The target, a coiled coil domain-containing protein from Algoriphagus, or possibly one domain of it: MNTEEIKAKFKSALTEAKTKLADLEAKREDLSDNLKAEFDEKLAQMKAKKDDLEKKLDQLEDTSEDKWDEVKDHLSDAASSFKEGFSKLGKLFG

The starting design, an 84-residue minibinder: MSEELLMLILQIHIVMIEILIKMAERGKVDPEIKERFERLIDEHFDVVDEIASRPYTEEEHRRFVAELKRIKGELERVLEELSQ

The two are predicted to dock like this:
């Protein structure tokens, strides 16, 4: 698989994630007012980390190990925010 | 990190977002389902931390792929149960 095909697969997955985050944002109105602030904070954190990852993929000009290590480091750096976001948001619903 | 592992991680995140959407739509979710989701979140990020802790052998890479595929499958089952 060449670089353009790989970038297209990742960009497609990130676009789907962004669409799903927007759908999740629309569920904000189902929360009581006192929970909306935490929802907004965690959703914004997840959106920011997805945007950062997309920018890293856009800067990727080849698929060398060095460039993929940069993406890995960025994802590893964001991992705690993703974990906290999924865990906190999962507790807010149901 | 391999391209395969990164793609699996992204796919898992997409499923997790879908699960959150379904939980929001239902309004009332079986506590056992919520607990399974929470455990799978913990398992996933434990694997991600291990992958990021550098470096790993080809055998470890195969194990990480298998673990992420199992976690993805279990999350898809949670999503399916929430969709019924």
């Amino acid at each position: 698989m060449n670089t353009e095909e790989i970038k297209a697969k990742f960009k497609s997955a990130l676009t789907e994630a962004k669409t799903k985050l927007a759908d999740l944002e629309a569920k904000r109105e189902d929360l009581s007012d006192n929970l909306k602030a935490e929802f907004d904070e965690k959703l914004a954190q997840m959106k920011a980390k997805k945007d950062d990852l997309e920018k890293k993929l856009d800067q990727l000009e080849d698929t060398s190990e060095d460039k993929w290590d940069e993406v890995k480091d960025h994802l590893s750096d964001a991992a705690s925010s993703f974990k906290e976001g999924f865990s906190k948001l999962g507790k807010l619903f149901g | 990190m391999s391209e395969e592992l990164l793609m699996l991680i992204l796919q898992i995140h997409i499923v997790m977002i879908e699960i959150l959407i379904k939980m929001a739509e239902r309004g009332k979710v079986d506590p056992e389902i919520k607990e399974r989701f929470e455990r799978l979140i913990d398992e996933h990020f434990d694997v991600v931390d291990e992958i990021a802790s550098r470096p790993y052998t080809e055998e470890e890479h195969r194990r990480f792929v298998a673990e992420l595929k199992r976690i993805k499958g279990e999350l898809e089952r949670v999503l399916e149960e929430l969709s019924q």

The site lies along the target's helices, where hydrophobic residues such as F10, L14, L24, W68, L75, F82 and F86 are accompanied by charged ones such as E16, K20, K27 and K83. The binder lays its first helix along this surface, and its second helix adds further contacts. Every structure and outcome here comes from a structural model, so the effects are plausible predictions that have not been measured. Each mutant is made from the running best and compared with it.

What happens with F37M, which puts a flexible side chain in place of a ring in the binder's second helix?

Result: The mutant ranks worse, and the starting design stays. Binder F37 only grazes target F86 and G90, and the methionine version cannot be placed with confidence. Such light contact explains little, though the ring may help support the binder's own fold.

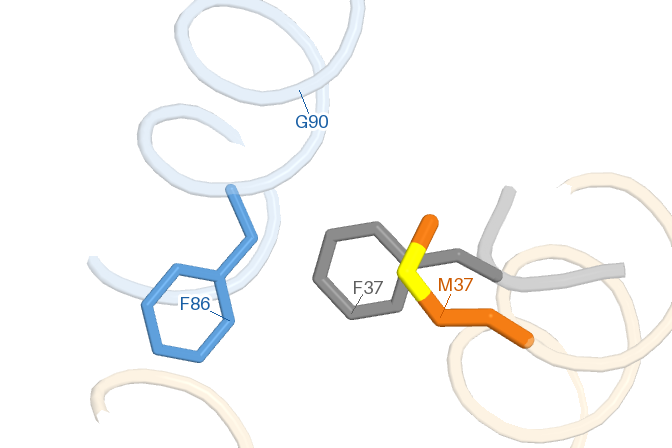
F37M near target F86 and G90, with the old side chain gray, the new one orange and target residues blue. Each close-up shows one of several predicted models, with close polar atoms joined by dashes; the text counts only contacts that most of the models share.

Does it matter if E25Q removes a charge from the first helix?

Result: Computed binding is about the same, and the mutation is not kept. Binder E25 forms a salt bridge with target K27, while glutamine keeps the contact without the charge pairing. The bridge from binder D42 to target K83 also disappears, suggesting that neither contributes much here.

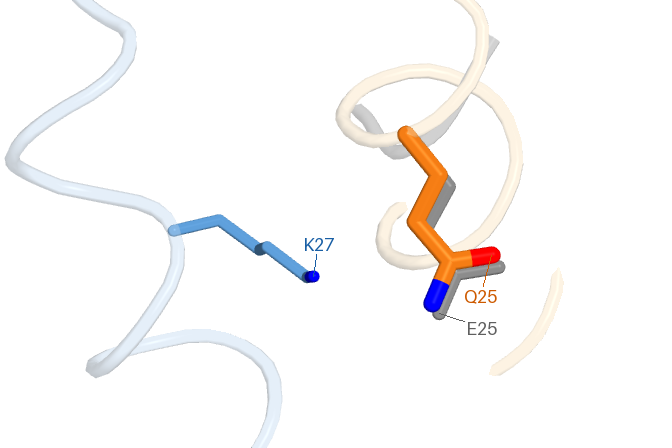
E25Q beside target K27.

How does F45I, an aromatic-to-branched swap in the second helix, fare?

Result: It is a poorer predicted binder, so F45 stays. The phenylalanine rests against target A79, F82, K83 and F86, whereas the mutant has no reliable modelled position. Isoleucine probably cannot cover this partly aromatic patch as a broad ring does.

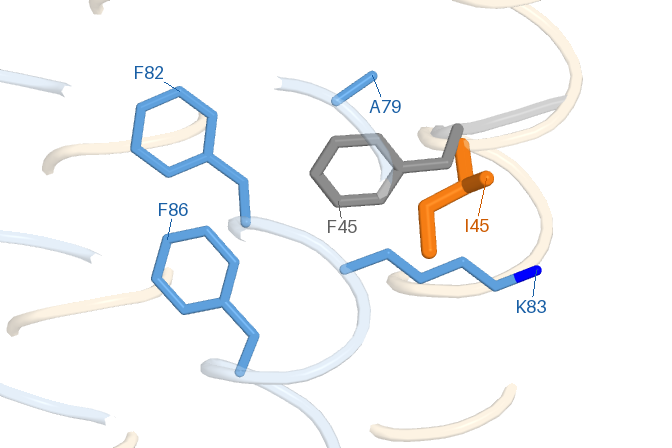
F45I, laid onto the earlier design's pose, with target A79, F82, K83 and F86.

What about I21L, which moves a side-chain branch in the first helix?

Result: The mutant is predicted to bind far better and becomes the running best. Binder I21 meets target K20, D23 and L24, and leucine keeps D23 and L24. Elsewhere, binder I14 picks up target K20, while binder E3 stops resting against target W68. The helix may settle differently, but these small shifts do not explain so large a gain.

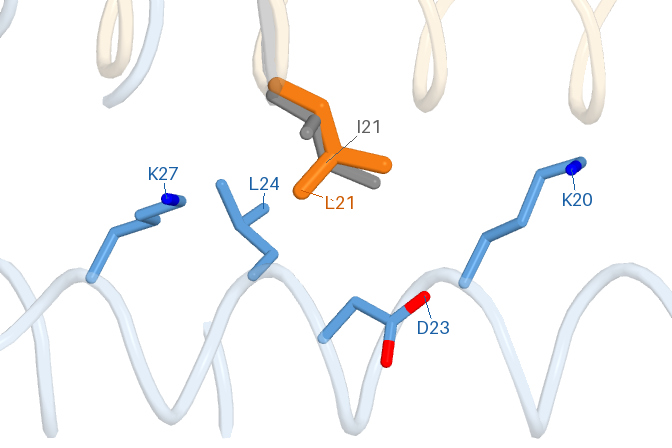
I21L among target K20, D23, L24 and K27.

Suppose I14K puts a positive charge midway along the first helix. What follows?

Result: Computed binding goes down sharply, and I14 is retained. The isoleucine covers target A13, E16, A17 and K20. Lysine keeps only E16, forming a salt bridge with it, and binder E18 loses its bridge to target K20. The new charge pair seems a poor exchange for nonpolar cover over the alanines.

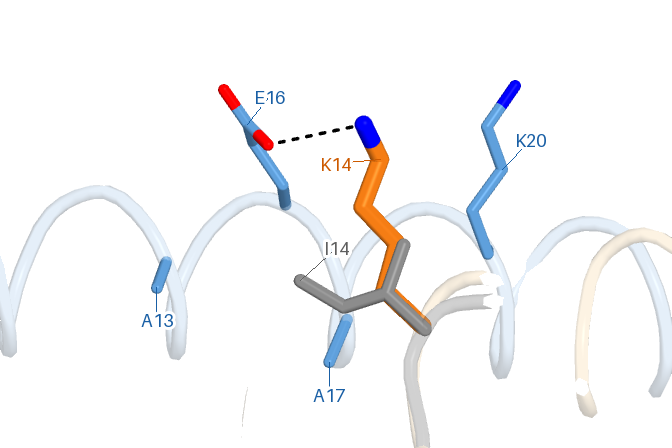
I14K with target A13, E16, A17 and K20.

How does the design respond to an aromatic ring at binder position 21, through L21F?

Result: It ranks far worse, and leucine stays. Where leucine lies against target D23 and L24, the phenylalanine version yields no trustworthy arrangement. The ring is plausibly too bulky or rigid for this spot.

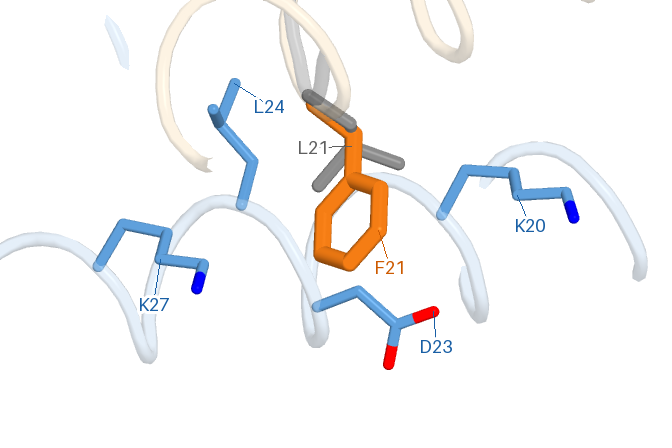
L21F with target K20, D23, L24 and K27.

What does M23T do, late in the first helix?

Result: This mutant is far inferior by the score and is set aside. Binder M23 reaches target G90, where the lack of a side chain lets a neighbour approach the backbone. With threonine the placement is uncertain. It may be too short to reach, and it is also less favorable in a helix.

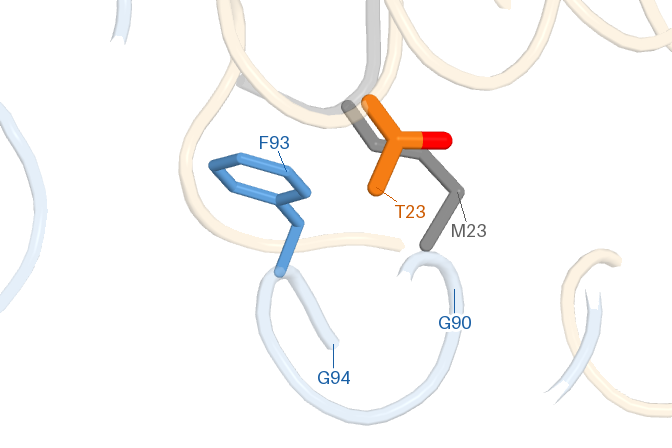
M23T near target G90, F93 and G94.

What if S2W and I17L, both in the first helix, arrive together?

Result: Computed binding goes up greatly, and both mutations enter the running best. Binder S2 has no consistent partner, but tryptophan reaches target W68 and K72. Binder L17 meets the same target residues as isoleucine: A17, K20, L21 and F86. Binder M1 lets go of target K72, and binder I14 of target K20. The added aromatic surface is an appealing explanation, but this mutant cannot divide the credit between the mutations.

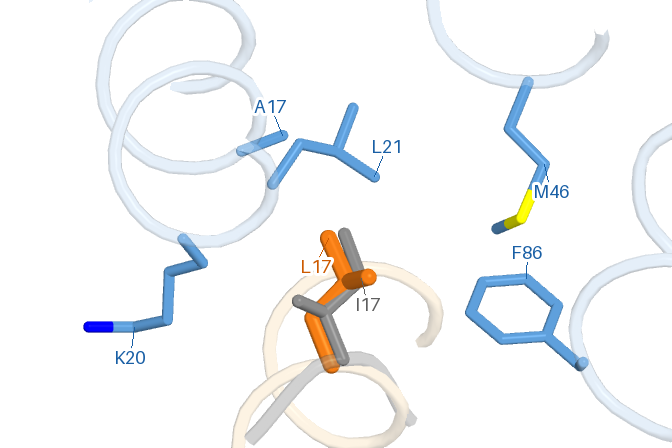
I17L among target A17, K20, L21, M46 and F86.

How do L6G and L10V, which shorten leucines of the first helix, work out together?

Result: The pair makes a much poorer predicted binder, and both leucines stay. Binder L6 sits against target F10, L57 and W68, while glycine merely brushes F10 and L75. At binder position 10, contact shifts from target A13 and L14 to F10 and A13, and binder I9 loses target L75. Lost hydrophobic bulk and a glycine-loosened helix could both contribute, though neither mutation is tested alone.

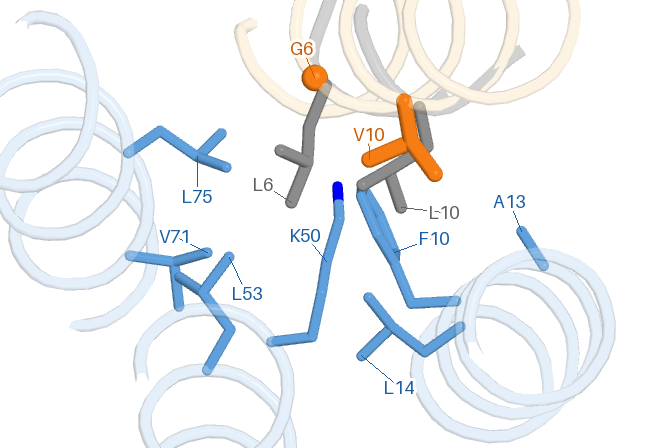
L6G and L10V with target residues including F10, A13, L14 and L75.

What comes of W2E, placing an acid near the binder's N-terminus?

Result: The mutant is predicted to bind far worse, so W2 remains. Glutamate makes a salt bridge with target K72, but gives up the contact with target W68 and lies near the like charge of target D69. This supports a role for the tryptophan, although repulsion may account for part of the drop.

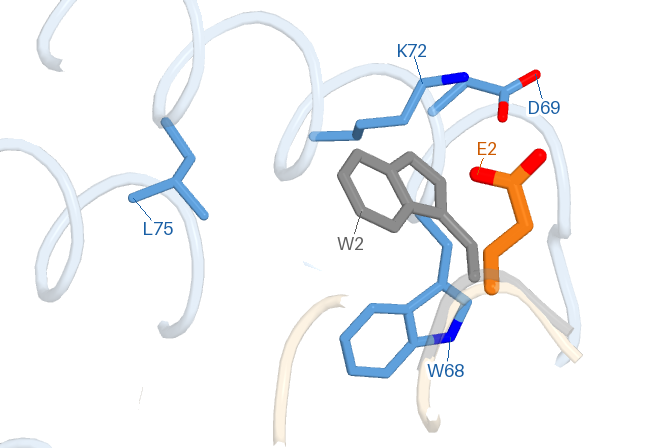
W2E beside target W68, D69, K72 and L75.

With binder W2 and L17 in place, what does L21I, a return to the starting residue, do?

Result: It ranks better and becomes the running best. In this background, leucine and isoleucine both touch target K20, D23 and L24, so the local contacts do not explain the gain. Further away, binder W2 gains target V71, and binder E25 recovers its contact and salt bridge with target K27. Since the opposite swap helps earlier, the preference at position 21 appears to depend on the rest of the helix, perhaps on position 17, one turn away.

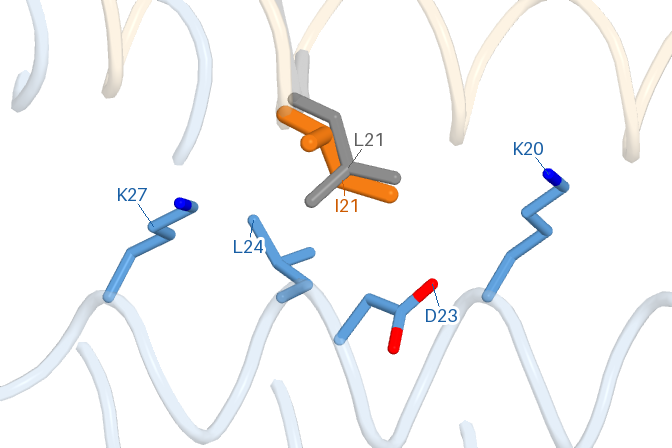
L21I among target K20, D23, L24 and K27.

Where does the design stand after W2S in the first helix and F45Y in the second?

Result: Computed binding falls steeply, and neither mutation is kept. In the running best, W2 nestles among target F10, L60, T63, W68 and V71 and hydrogen-bonds to the T63 backbone. Serine holds none of these. Binder Y45 keeps target A79, F82 and K83 but loses F86. Binder E3, L6 and L10 gain contacts, while binder V48 and I51 lose target L75 and W68, respectively. Removing the tryptophan probably hurts, as W2E suggests, but the tyrosine's share is unknown.

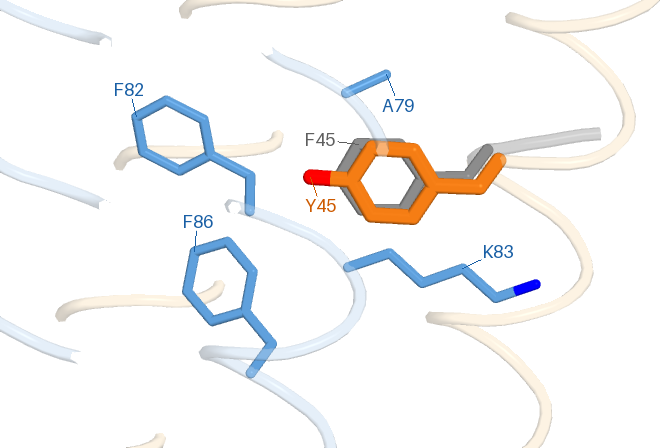
F45Y with target A79, F82, K83 and F86.

What is the effect of E18W, trading an acid for a large ring in the first helix?

Result: The mutant ranks far worse, and E18 stays. Glutamate forms a salt bridge with target K20 despite sitting close to the negative target E16. Tryptophan still touches K20 but cannot pair with its charge, and binder W2 loses target V71. This charged stretch seems to suit an acid better than extra hydrophobic bulk.

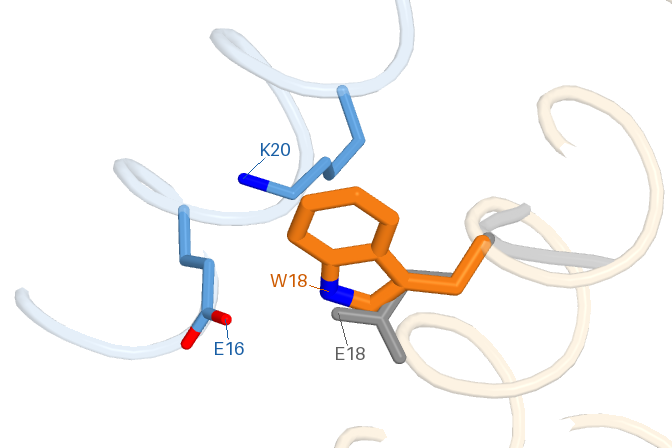
E18W beside target E16 and K20.

How about L10D in the first helix, combined with E38I in the second?

Result: The combination is predicted to bind much worse and is dropped. Aspartate keeps the leucine's target partners A13 and L14, adds F10 and forms a salt bridge with K50. Binder I38 lies against target G90 and K91, where glutamate only skims K91. New hydrogen bonds appear elsewhere, but binder W2 and E3 lose target F10, and binder I21 loses target K20. Stripping water from an aspartate among hydrophobic residues may cost more than the new bonds repay, though E38I could also be responsible.

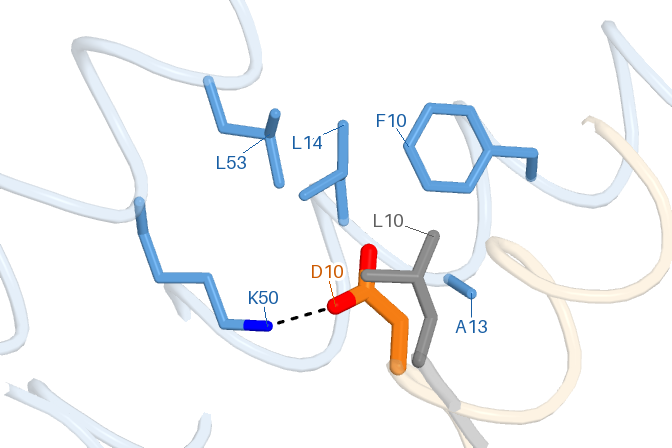
L10D among target F10, A13, L14, K50 and L53.

What does a polar ring do at binder position 14, in I14H?

Result: By the score it is far inferior, leaving I14 in place. Isoleucine covers target A13, E16 and A17, whereas histidine meets E16 and K20. Binder L6 gains target W68, but binder I51 loses it and binder W2 loses target V71. Like lysine, histidine abandons the alanines, which points to a need for a nonpolar side chain here.

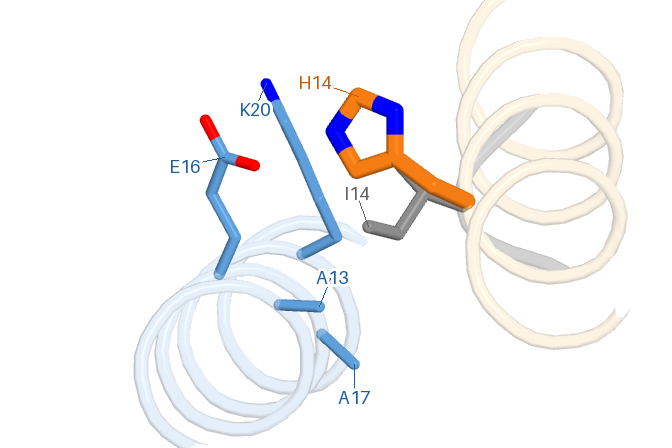
I14H with target A13, E16, A17 and K20.

What changes when A52E puts a longer, charged side chain in the second helix?

Result: Computed binding goes down, and alanine is retained. Binder A52 makes only glancing contact with target K72 and S76. Glutamate lies against target L75 and S76 and hydrogen-bonds to the serine's side chain and backbone. However, binder I9 and V48 both lose target L75, and binder W2 loses target V71. The polar gains apparently do not cover the hydrophobic losses.

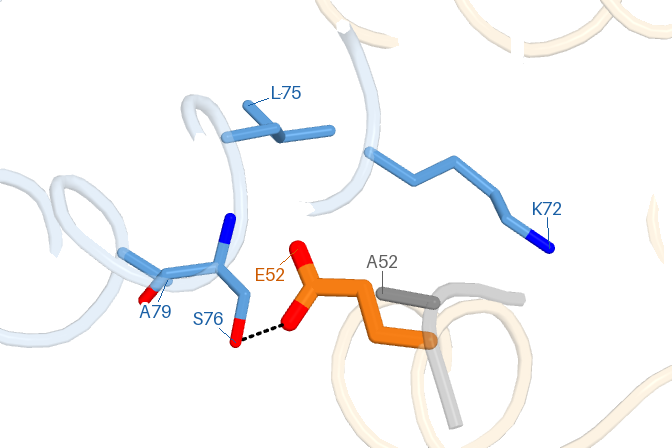
A52E near target K72, L75, S76 and A79.

And how does V48L, adding a carbon to a side chain of the second helix, compare?

Result: The ranking is essentially unchanged, so the running best keeps V48. Valine rests against target L75, while leucine only lightly touches target L75 and A79, and binder I9 loses its contact with L75. The position seems to tolerate either aliphatic residue.

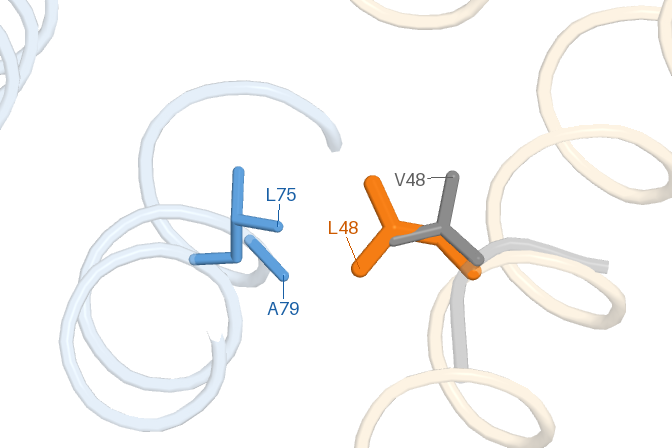
V48L beside target L75 and A79.

The overall best design carries S2W and I17L, with position 21 back at isoleucine. It ranks far better than the start, and its interface is predicted with confidence.

Its sequence: MWEELLMLILQIHIVMLEILIKMAERGKVDPEIKERFERLIDEHFDVVDEIASRPYTEEEHRRFVAELKRIKGELERVLEELSQ

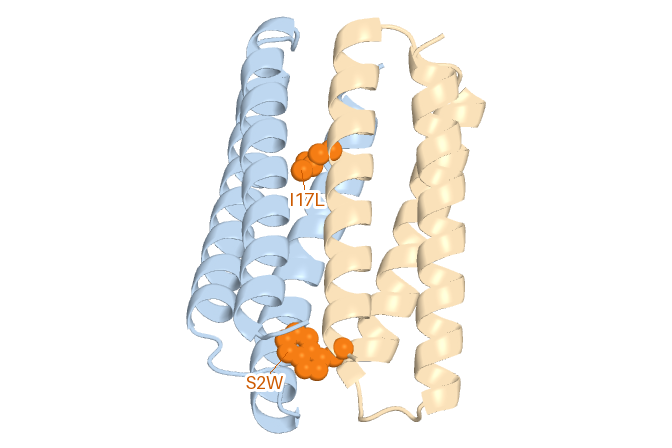
The whole final complex, with the target pale blue, the binder pale orange and the side chains that differ from the start as orange spheres.

What, then, does this target want from a binder? The predictions favor a long hydrophobic face on the first helix. It begins with tryptophan at position 2, next to target F10, W68 and V71. Leucines at 6 and 10 cover the region around target F10 and L14, and isoleucine at 14 covers target A13 and A17. Position 17 offers an aliphatic side chain to target L21 and F86. Position 21 takes isoleucine or leucine, according to its surroundings, and methionine at 23 reaches target G90.

On the second helix, the predictions favor phenylalanine at 45, against target F82 and F86, and also at 37, despite its slight contact. Among the binder's charges, glutamate at 18 appears worth keeping opposite target K20, while the charge at 25 seems dispensable in the starting design.

The predictions disfavor charged or polar residues at binder position 14, large rings at 18 and 21, threonine at 23, glutamate at 2 or 52, and shrinking 6 and 10 together. Across these mutants, a new salt bridge or hydrogen bond does not improve predicted binding when it comes at the expense of hydrophobic contact.